# Mutations in a minibinder against a bacterial mannose-6-phosphate isomerase domain protein

The target was a bacterial mannose-6-phosphate isomerase type II C-terminal domain-containing protein.

Target sequence: MANRVERPWGWFENLGSGDGYQVKRLCIHAGQRISLQRHRHRLEHWVVVAGDGELECDGERIAAAPGTTLLVPCGAIHRASAGPSDLLIVEVQRGDLLSEDDIERLADDYQRAPQP

Starting binder sequence: SEEERRERALKKVLKFMKKILEKFPGNKELKRYFEFMERMARSNPSFLKIMLQLAEHGNEKLFILVSRQIYEEMAFSA

The two are predicted to dock like this:
Amino acid sequence: MANRVERPWGWFENLGSGDGYQVKRLCIHAGQRISLQRHRHRLEHWVVVAGDGELECDGERIAAAPGTTLLVPCGAIHRASAGPSDLLIVEVQRGDLLSEDDIERLADDYQRAPQP
Amino acid sequence: SEEERRERALKKVLKFMKKILEKFPGNKELKRYFEFMERMARSNPSFLKIMLQLAEHGNEKLFILVSRQIYEEMAFSA
């Protein structure tokens, strides 16, 4: 049974994991966004499965809609922002360190990033 | 060409799916997941690219998990 982890922007749940990978489902509530972040030891595949919004990776912005995909390479600065509806993403993490300790937040609407 | 790259990618993805299906004969749910993923890969070049990267990675459990989750989220949505 998947358990949701609540965050200020919505929630995520682990859908499965194995050697070198973890799959999550993210729900970003309407009008919210995850922190602007990077991580050194994993890449991510994002597949938008429902909702609308915007994805950002290394300064490039793309519209998010069902079927939109994004590869987030190791070290790439990225963010997902929900539009007027909840944005749901299937996130595949691949790498040798799949820890939340690998997350570096550069900007955050919820005061979880170091202030400049 | 771009068209040739897409055709090679699709062949690789389909071959990987076939290899998996042969290990689970009679699994109707898995077949439905893969049929949906094939339709997505044929109509959406960026989706095909992700599926190819997962197939080349070679982890069958990961590929099945991702296929199931995408199917469950998208096959019945408006």

All structures and effects on binding described here were computed predictions, not laboratory measurements.

## Asparagine 44 to leucine, arginine 68 to tyrosine, glutamate 73 to arginine

Binder Asn44 hydrogen-bonded to the backbone of target Gly67, and binder Arg68 had no steady contact. Binder Glu73 touched target Val49 and formed a salt bridge with Arg25. This candidate was predicted to perform far worse than the starting design. It could not be placed reliably, perhaps partly because the new arginine would repel target Arg25.

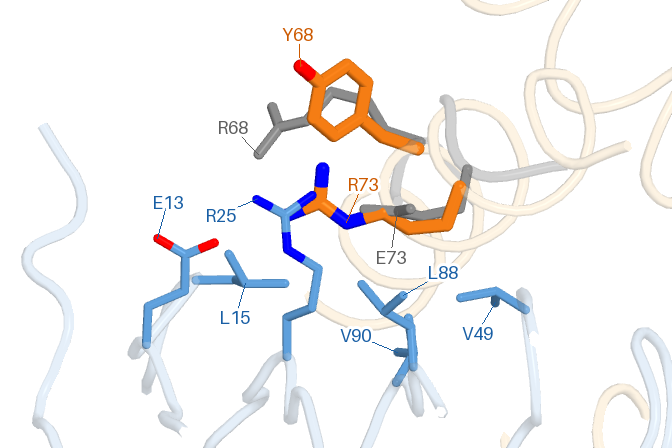
Glutamate 73 to arginine and arginine 68 to tyrosine, overlaid on the earlier pose (old side chains gray, new orange), near target Arg25 and Val49 (blue). Here and below, any dashes link polar atoms that lie close in one sampled model; some don't hold up in repeat predictions, and the text doesn't count them.

## Serine 46 to asparagine, histidine 57 to glutamate, glutamate 73 to phenylalanine

Binder Ser46 and His57 hydrogen-bonded to target Thr69 and Arg94, respectively, while binder Glu73 paired with target Arg25. Upon mutation, the modelled complex formed far less readily. Its geometry was uncertain, possibly because three polar contacts were disturbed together.

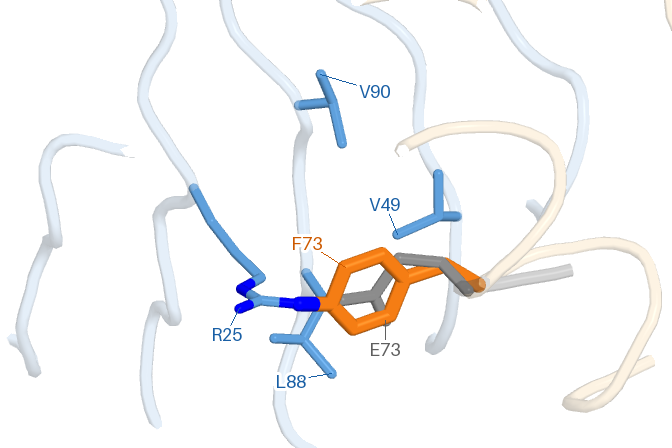
Glutamate 73 to phenylalanine, near target Arg25 and Val49.

## Alanine 41 to methionine, glutamine 53 to lysine, isoleucine 70 to phenylalanine

In the binder, Ala41 lacked steady contacts, Gln53 hydrogen-bonded to target His45, and Ile70 rested on target Val47 and Val90. The candidate was predicted to engage the target far less strongly. No dependable arrangement emerged; phenylalanine may have crowded the valines.

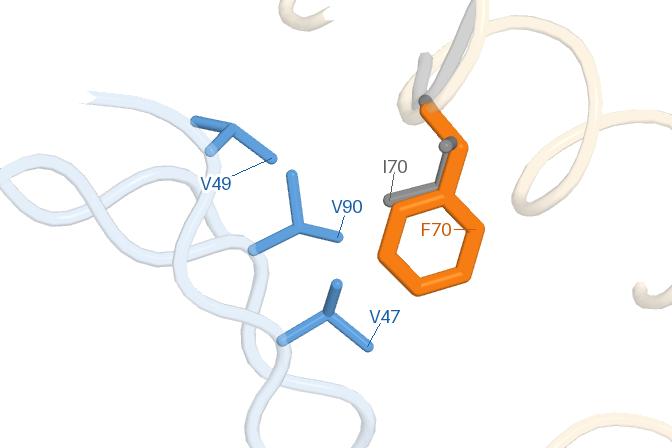
Isoleucine 70 to phenylalanine, overlaid on the earlier pose, near target Val47 and Val90.

## Isoleucine 50 to valine, leucine 54 to valine, isoleucine 70 to alanine

In the binder, Ile50 lay against target His45 and Thr69, Leu54 grazed the surface, and Ile70 covered target Val47 and Val90. The mutations greatly weakened predicted binding to the target. The binder's position was unresolved, plausibly because the shorter side chains buried less hydrophobic surface.

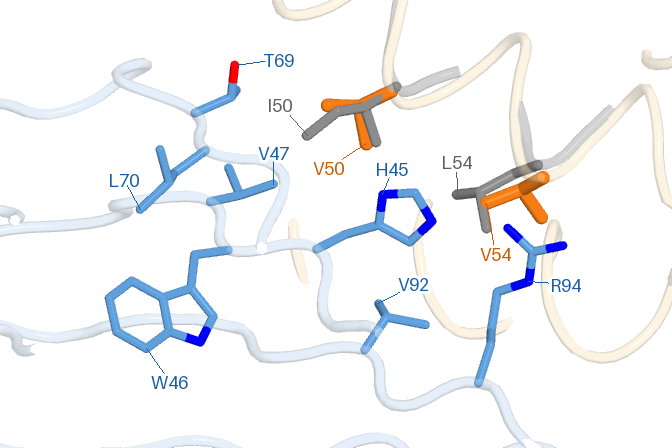
Isoleucine 50 and leucine 54 to valine, overlaid on the earlier pose, near target His45 and Thr69.

## Valine 13 to threonine

Binder Val13, in helix 1, made no steady target contact. The mutation improved predicted binding, and this candidate became the running best. Threonine made no steady contact either, so the interface did not explain the gain.

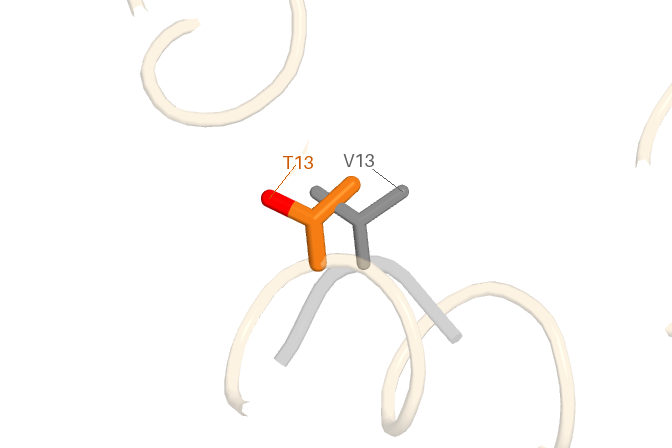
Valine 13 to threonine, with no target residue nearby.

## Methionine 40 to histidine, isoleucine 50 to tyrosine, isoleucine 70 to leucine

In the binder, Met40 lacked steady contacts, Ile50 met target His45 and Thr69, and Ile70 met target Val47 and Val90. The candidate was predicted to perform far worse than the running best. Tyrosine added target Val47 and leucine kept both valines, but binder Val66 left target Val92 and binder Gln69 lost a hydrogen bond to target Arg25. These changes did not clearly explain so large a decline.

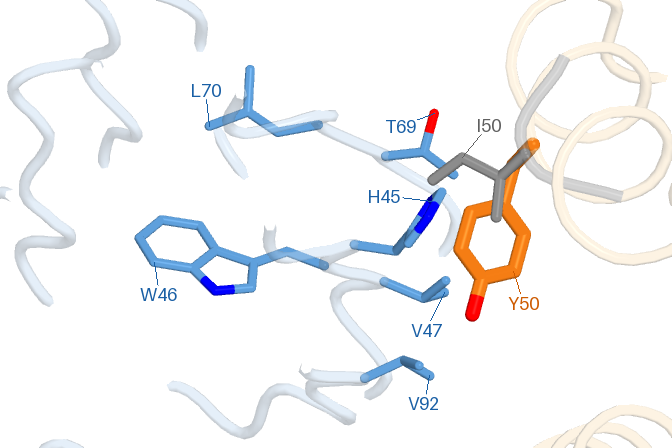
Isoleucine 50 to tyrosine, near target His45, Val47 and Thr69.

## Glutamine 53 to arginine, leucine 62 to glutamate, glutamine 69 to serine

In the binder, Gln53 touched target His45, Leu62 sat among target Tyr21, Val92 and Arg94, and Gln69 reached target Leu15 and Arg25. Upon mutation, the modelled complex formed far less readily. Binder Glu62 paired with target Arg94 but left Val92, while binder Ser69 exchanged its partners for target Val90. The salt bridge probably could not replace the lost packing.

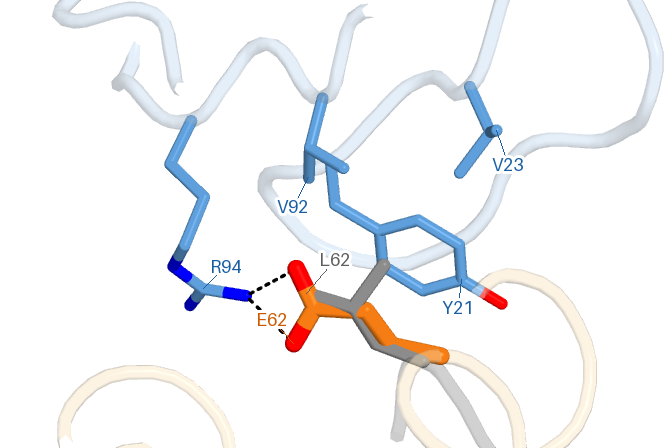
Leucine 62 to glutamate, near target Tyr21, Val92 and Arg94.

## Phenylalanine 47 to proline, lysine 61 to tyrosine, glutamate 73 to serine

In the binder, Phe47 rested on target Val47, Lys61 brushed target Tyr21, and Glu73 paired with target Arg25. The candidate was predicted to engage the target far less strongly. Its placement was unreliable; proline may have disturbed helix 3, and serine could not supply the salt bridge.

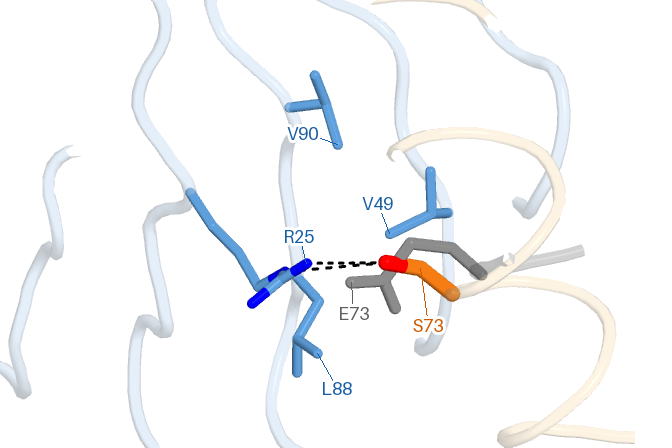
Glutamate 73 to serine, near target Arg25 and Val49.

## Valine 66 to isoleucine, glutamine 69 to threonine, isoleucine 70 to alanine

Along binder helix 4, Val66 touched target Val92, Gln69 met target Leu15 and Arg25, and Ile70 covered target Val47 and Val90. The mutations greatly weakened computed binding to the target. No convincing complex resulted, perhaps because alanine left the valines uncovered and threonine suited the helix poorly.

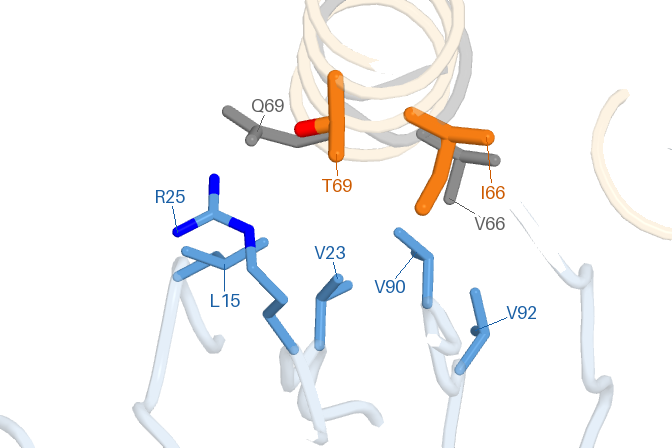
Valine 66 to isoleucine and glutamine 69 to threonine, near target Leu15, Arg25 and Val92.

## Isoleucine 50 to phenylalanine, leucine 65 to isoleucine, glutamate 72 to lysine

In the binder, Ile50 contacted target His45 and Thr69, Leu65 contacted target Gly16 and Val23, and Glu72 had no steady partner. The mutations improved predicted binding and entered the running best. Phenylalanine additionally reached target Val47, isoleucine met target Tyr21 and Val23, and lysine remained free. Broader nonpolar packing may have outweighed the contacts lost by binder Val66 and Gln69, although no mutation was tested alone.

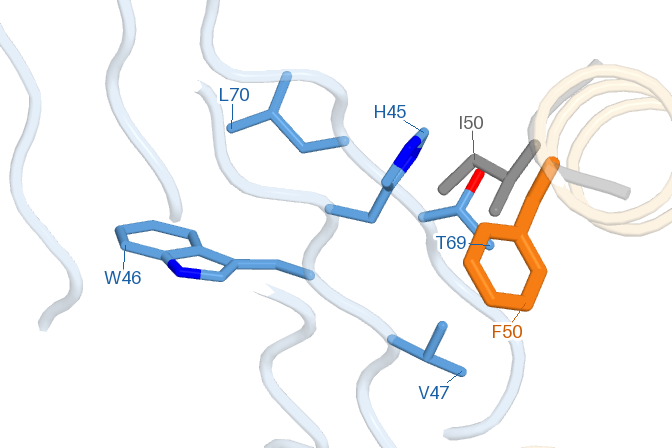
Isoleucine 50 to phenylalanine, near target His45, Val47 and Thr69.

## Phenylalanine 50 to arginine, histidine 57 to leucine, leucine 62 to tyrosine

Binder Phe50 spanned target His45, Val47 and Thr69, while binder His57 and Leu62 both contacted target Arg94. The candidate was predicted to perform far worse than the running best. Arginine hydrogen-bonded to target His45 but left Val47, and neither of the other new residues held target Arg94. The lost packing likely outweighed the new bond.

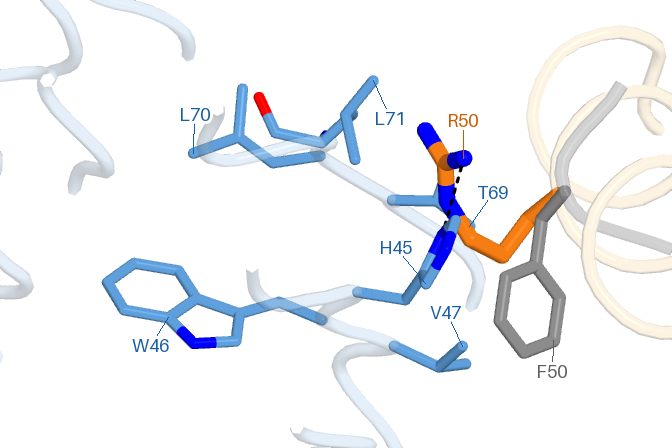
Phenylalanine 50 to arginine, near target His45, Val47 and Thr69.

## Leucine 62 to glutamate, valine 66 to alanine, glutamate 73 to serine

In the binder, Leu62 contacted target Tyr21, Val92 and Arg94, Val66 grazed target Val23 and Val92, and Glu73 paired with target Arg25. Upon mutation, the modelled complex formed less readily. Binder Glu62 kept leucine's partners and added a salt bridge to target Arg94, but binder Ser73 lost target Arg25. That loss, or the cost of burying a charge, may have been responsible.

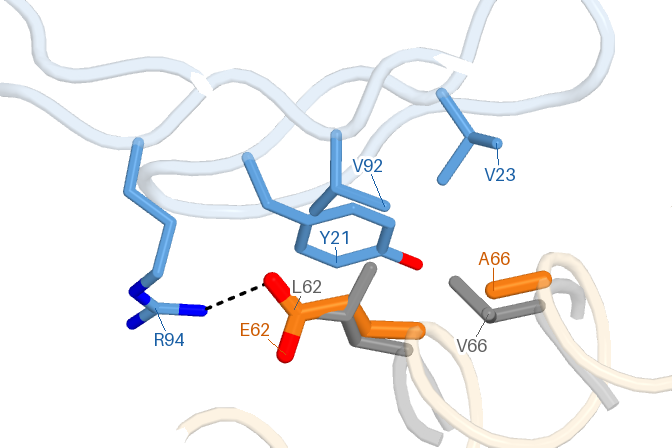
Leucine 62 to glutamate and valine 66 to alanine, near target Val92 and Arg94.

## Histidine 57 to methionine

Binder His57, in helix 3, lay against target Arg94 and hydrogen-bonded to it. The candidate was predicted to engage the target about as strongly as the running best and was not retained. Methionine kept the packing without the bond, suggesting that the bond was dispensable or offset by contact shifts elsewhere.

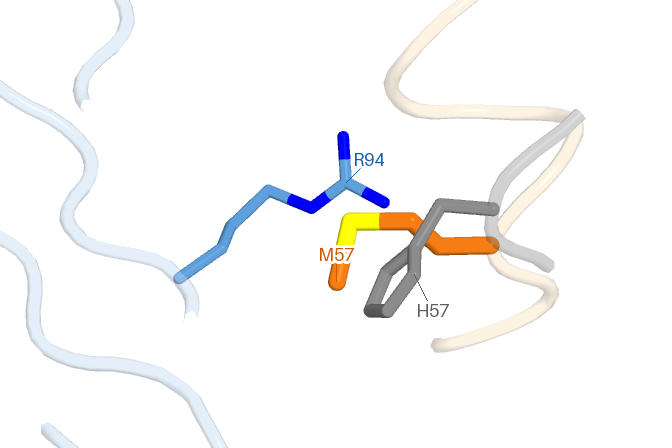
Histidine 57 to methionine, near target Arg94.

## Glutamine 53 to serine, lysine 61 to glutamine, leucine 62 to aspartate

In the binder, Gln53 touched target His45, Lys61 brushed target Tyr21, and Leu62 sat among target Tyr21, Val92 and Arg94. The mutations greatly weakened predicted binding to the target. Serine hydrogen-bonded to target His45, glutamine met target Tyr21, and aspartate paired with target Arg94. These gains probably did not repay placing a charge against hydrophobic residues.

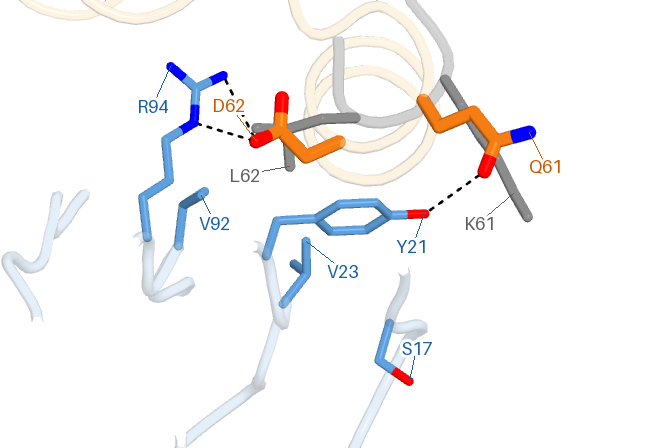
Leucine 62 to aspartate and lysine 61 to glutamine, near target Tyr21 and Arg94.

## Serine 46 to lysine, glutamine 69 to glutamate, serine 77 to glutamine

In the binder, Ser46 hydrogen-bonded to target Thr69 through both backbone and side chain, Gln69 touched target Leu15, and Ser77 lacked steady contacts. The mutations improved predicted binding and were carried forward. Lysine kept the backbone bond, glutamate added a salt bridge to target Arg25, and glutamine hydrogen-bonded to the backbone of target Val49. Together, these links may have outweighed binder Lys72 approaching the like-charged target Arg25 and binder Ile70 leaving target Val90.

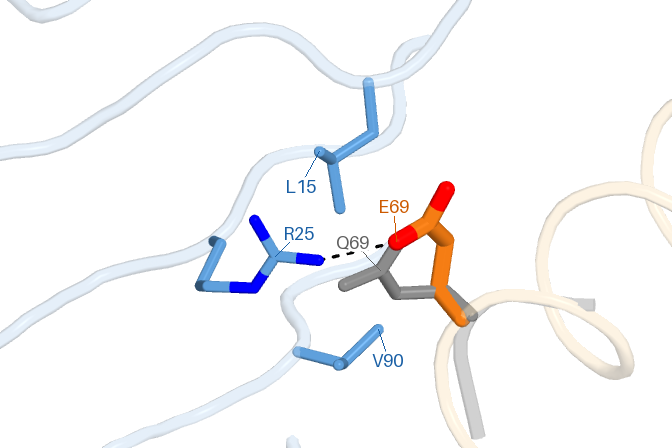
Glutamine 69 to glutamate, near target Leu15 and Arg25.

## Leucine 54 to phenylalanine

Binder Leu54, in helix 3, only grazed target His45 and Val92. The candidate was predicted to perform far worse than the running best. Phenylalanine pressed against both, while binder Ile65 left target Gly16. The larger ring may have displaced neighbouring side chains.

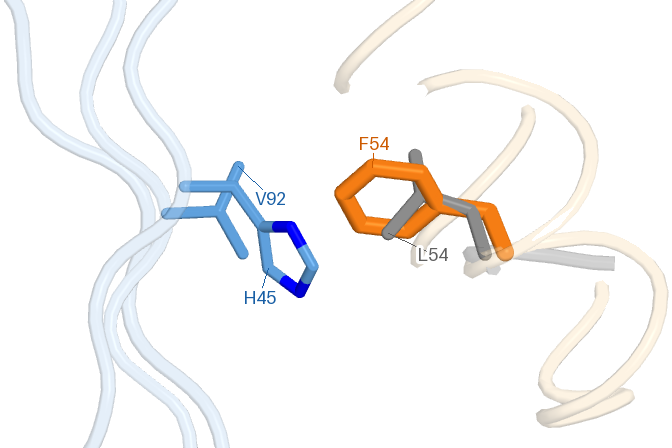
Leucine 54 to phenylalanine, near target His45 and Val92.

## Lysine 46 to glutamine, phenylalanine 50 to tyrosine, leucine 62 to phenylalanine

In the binder, the Lys46 backbone bonded to target Thr69, Phe50 covered target His45, Val47 and Thr69, and Leu62 met target Tyr21, Val92 and Arg94. Upon mutation, the modelled complex formed far less readily. Both rings kept those partners, but binder positions 44, 46 and 77 lost their hydrogen bonds. The added bulk may have shifted the binder.

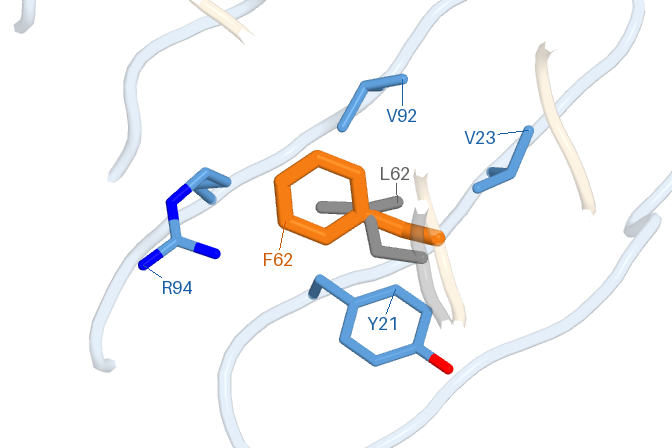
Leucine 62 to phenylalanine, near target Tyr21, Val92 and Arg94.

## Glutamine 53 to histidine

Binder Gln53, in helix 3, rested on target His45. The candidate was predicted to engage the target less strongly than the running best. Histidine kept that contact and binder Val66 gained target Val23, so the contacts left the decline unexplained.

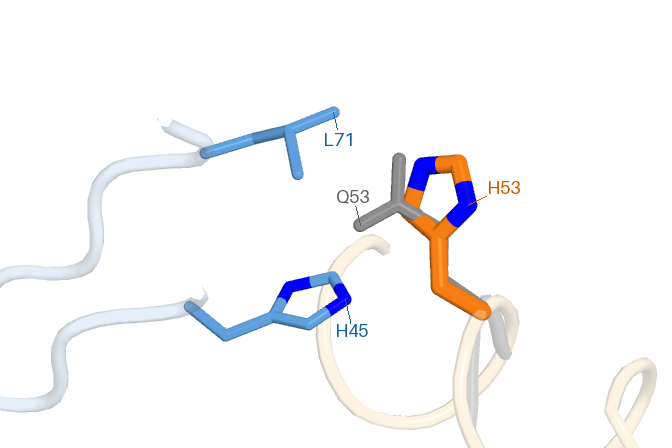
Glutamine 53 to histidine, near target His45 and Leu71.

## The retained mutations and what the predictions favored

The best design combined valine 13 to threonine, serine 46 to lysine, isoleucine 50 to phenylalanine, leucine 65 to isoleucine, glutamine 69 to glutamate, glutamate 72 to lysine and serine 77 to glutamine. It was predicted to bind far better than the start, with a confidently modelled interface.

Final binder sequence: SEEERRERALKKTLKFMKKILEKFPGNKELKRYFEFMERMARSNPKFLKFMLQLAEHGNEKLFIIVSREIYKEMAFQA

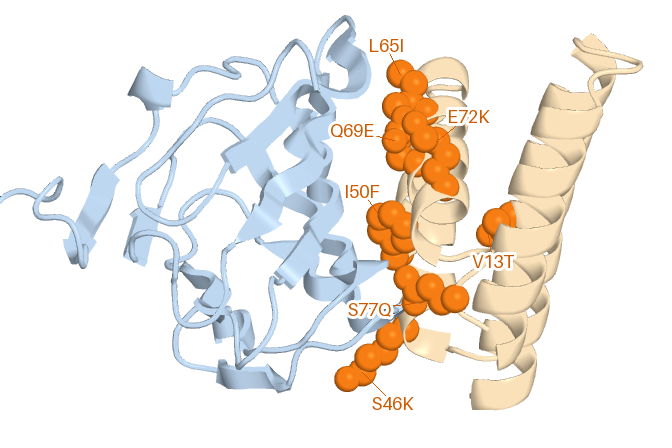
The final complex, with the target pale blue, the binder pale orange and mutated side chains as orange spheres.

The predictions favored nonpolar side chains from binder helices 3 and 4 on the target's strands: Phe50 over target His45, Val47 and Thr69, Leu62 and Ile65 around target Tyr21, and Ile70 on target Val47. They also favored glutamates at binder positions 69 and 73 facing target Arg25, glutamine at binder position 53, and hydrogen bonds from binder positions 44, 46 and 77 to target Gly67, Thr69 and Val49. Binder position 57 accepted histidine or methionine.

The clearest binder residues to avoid were phenylalanine at 54 and histidine at 53, each tested alone. Charged or aromatic residues at 62, valine, tyrosine or arginine at 50, and replacements of Ile70 or Glu73 also accompanied weaker predicted binding, though always alongside other mutations.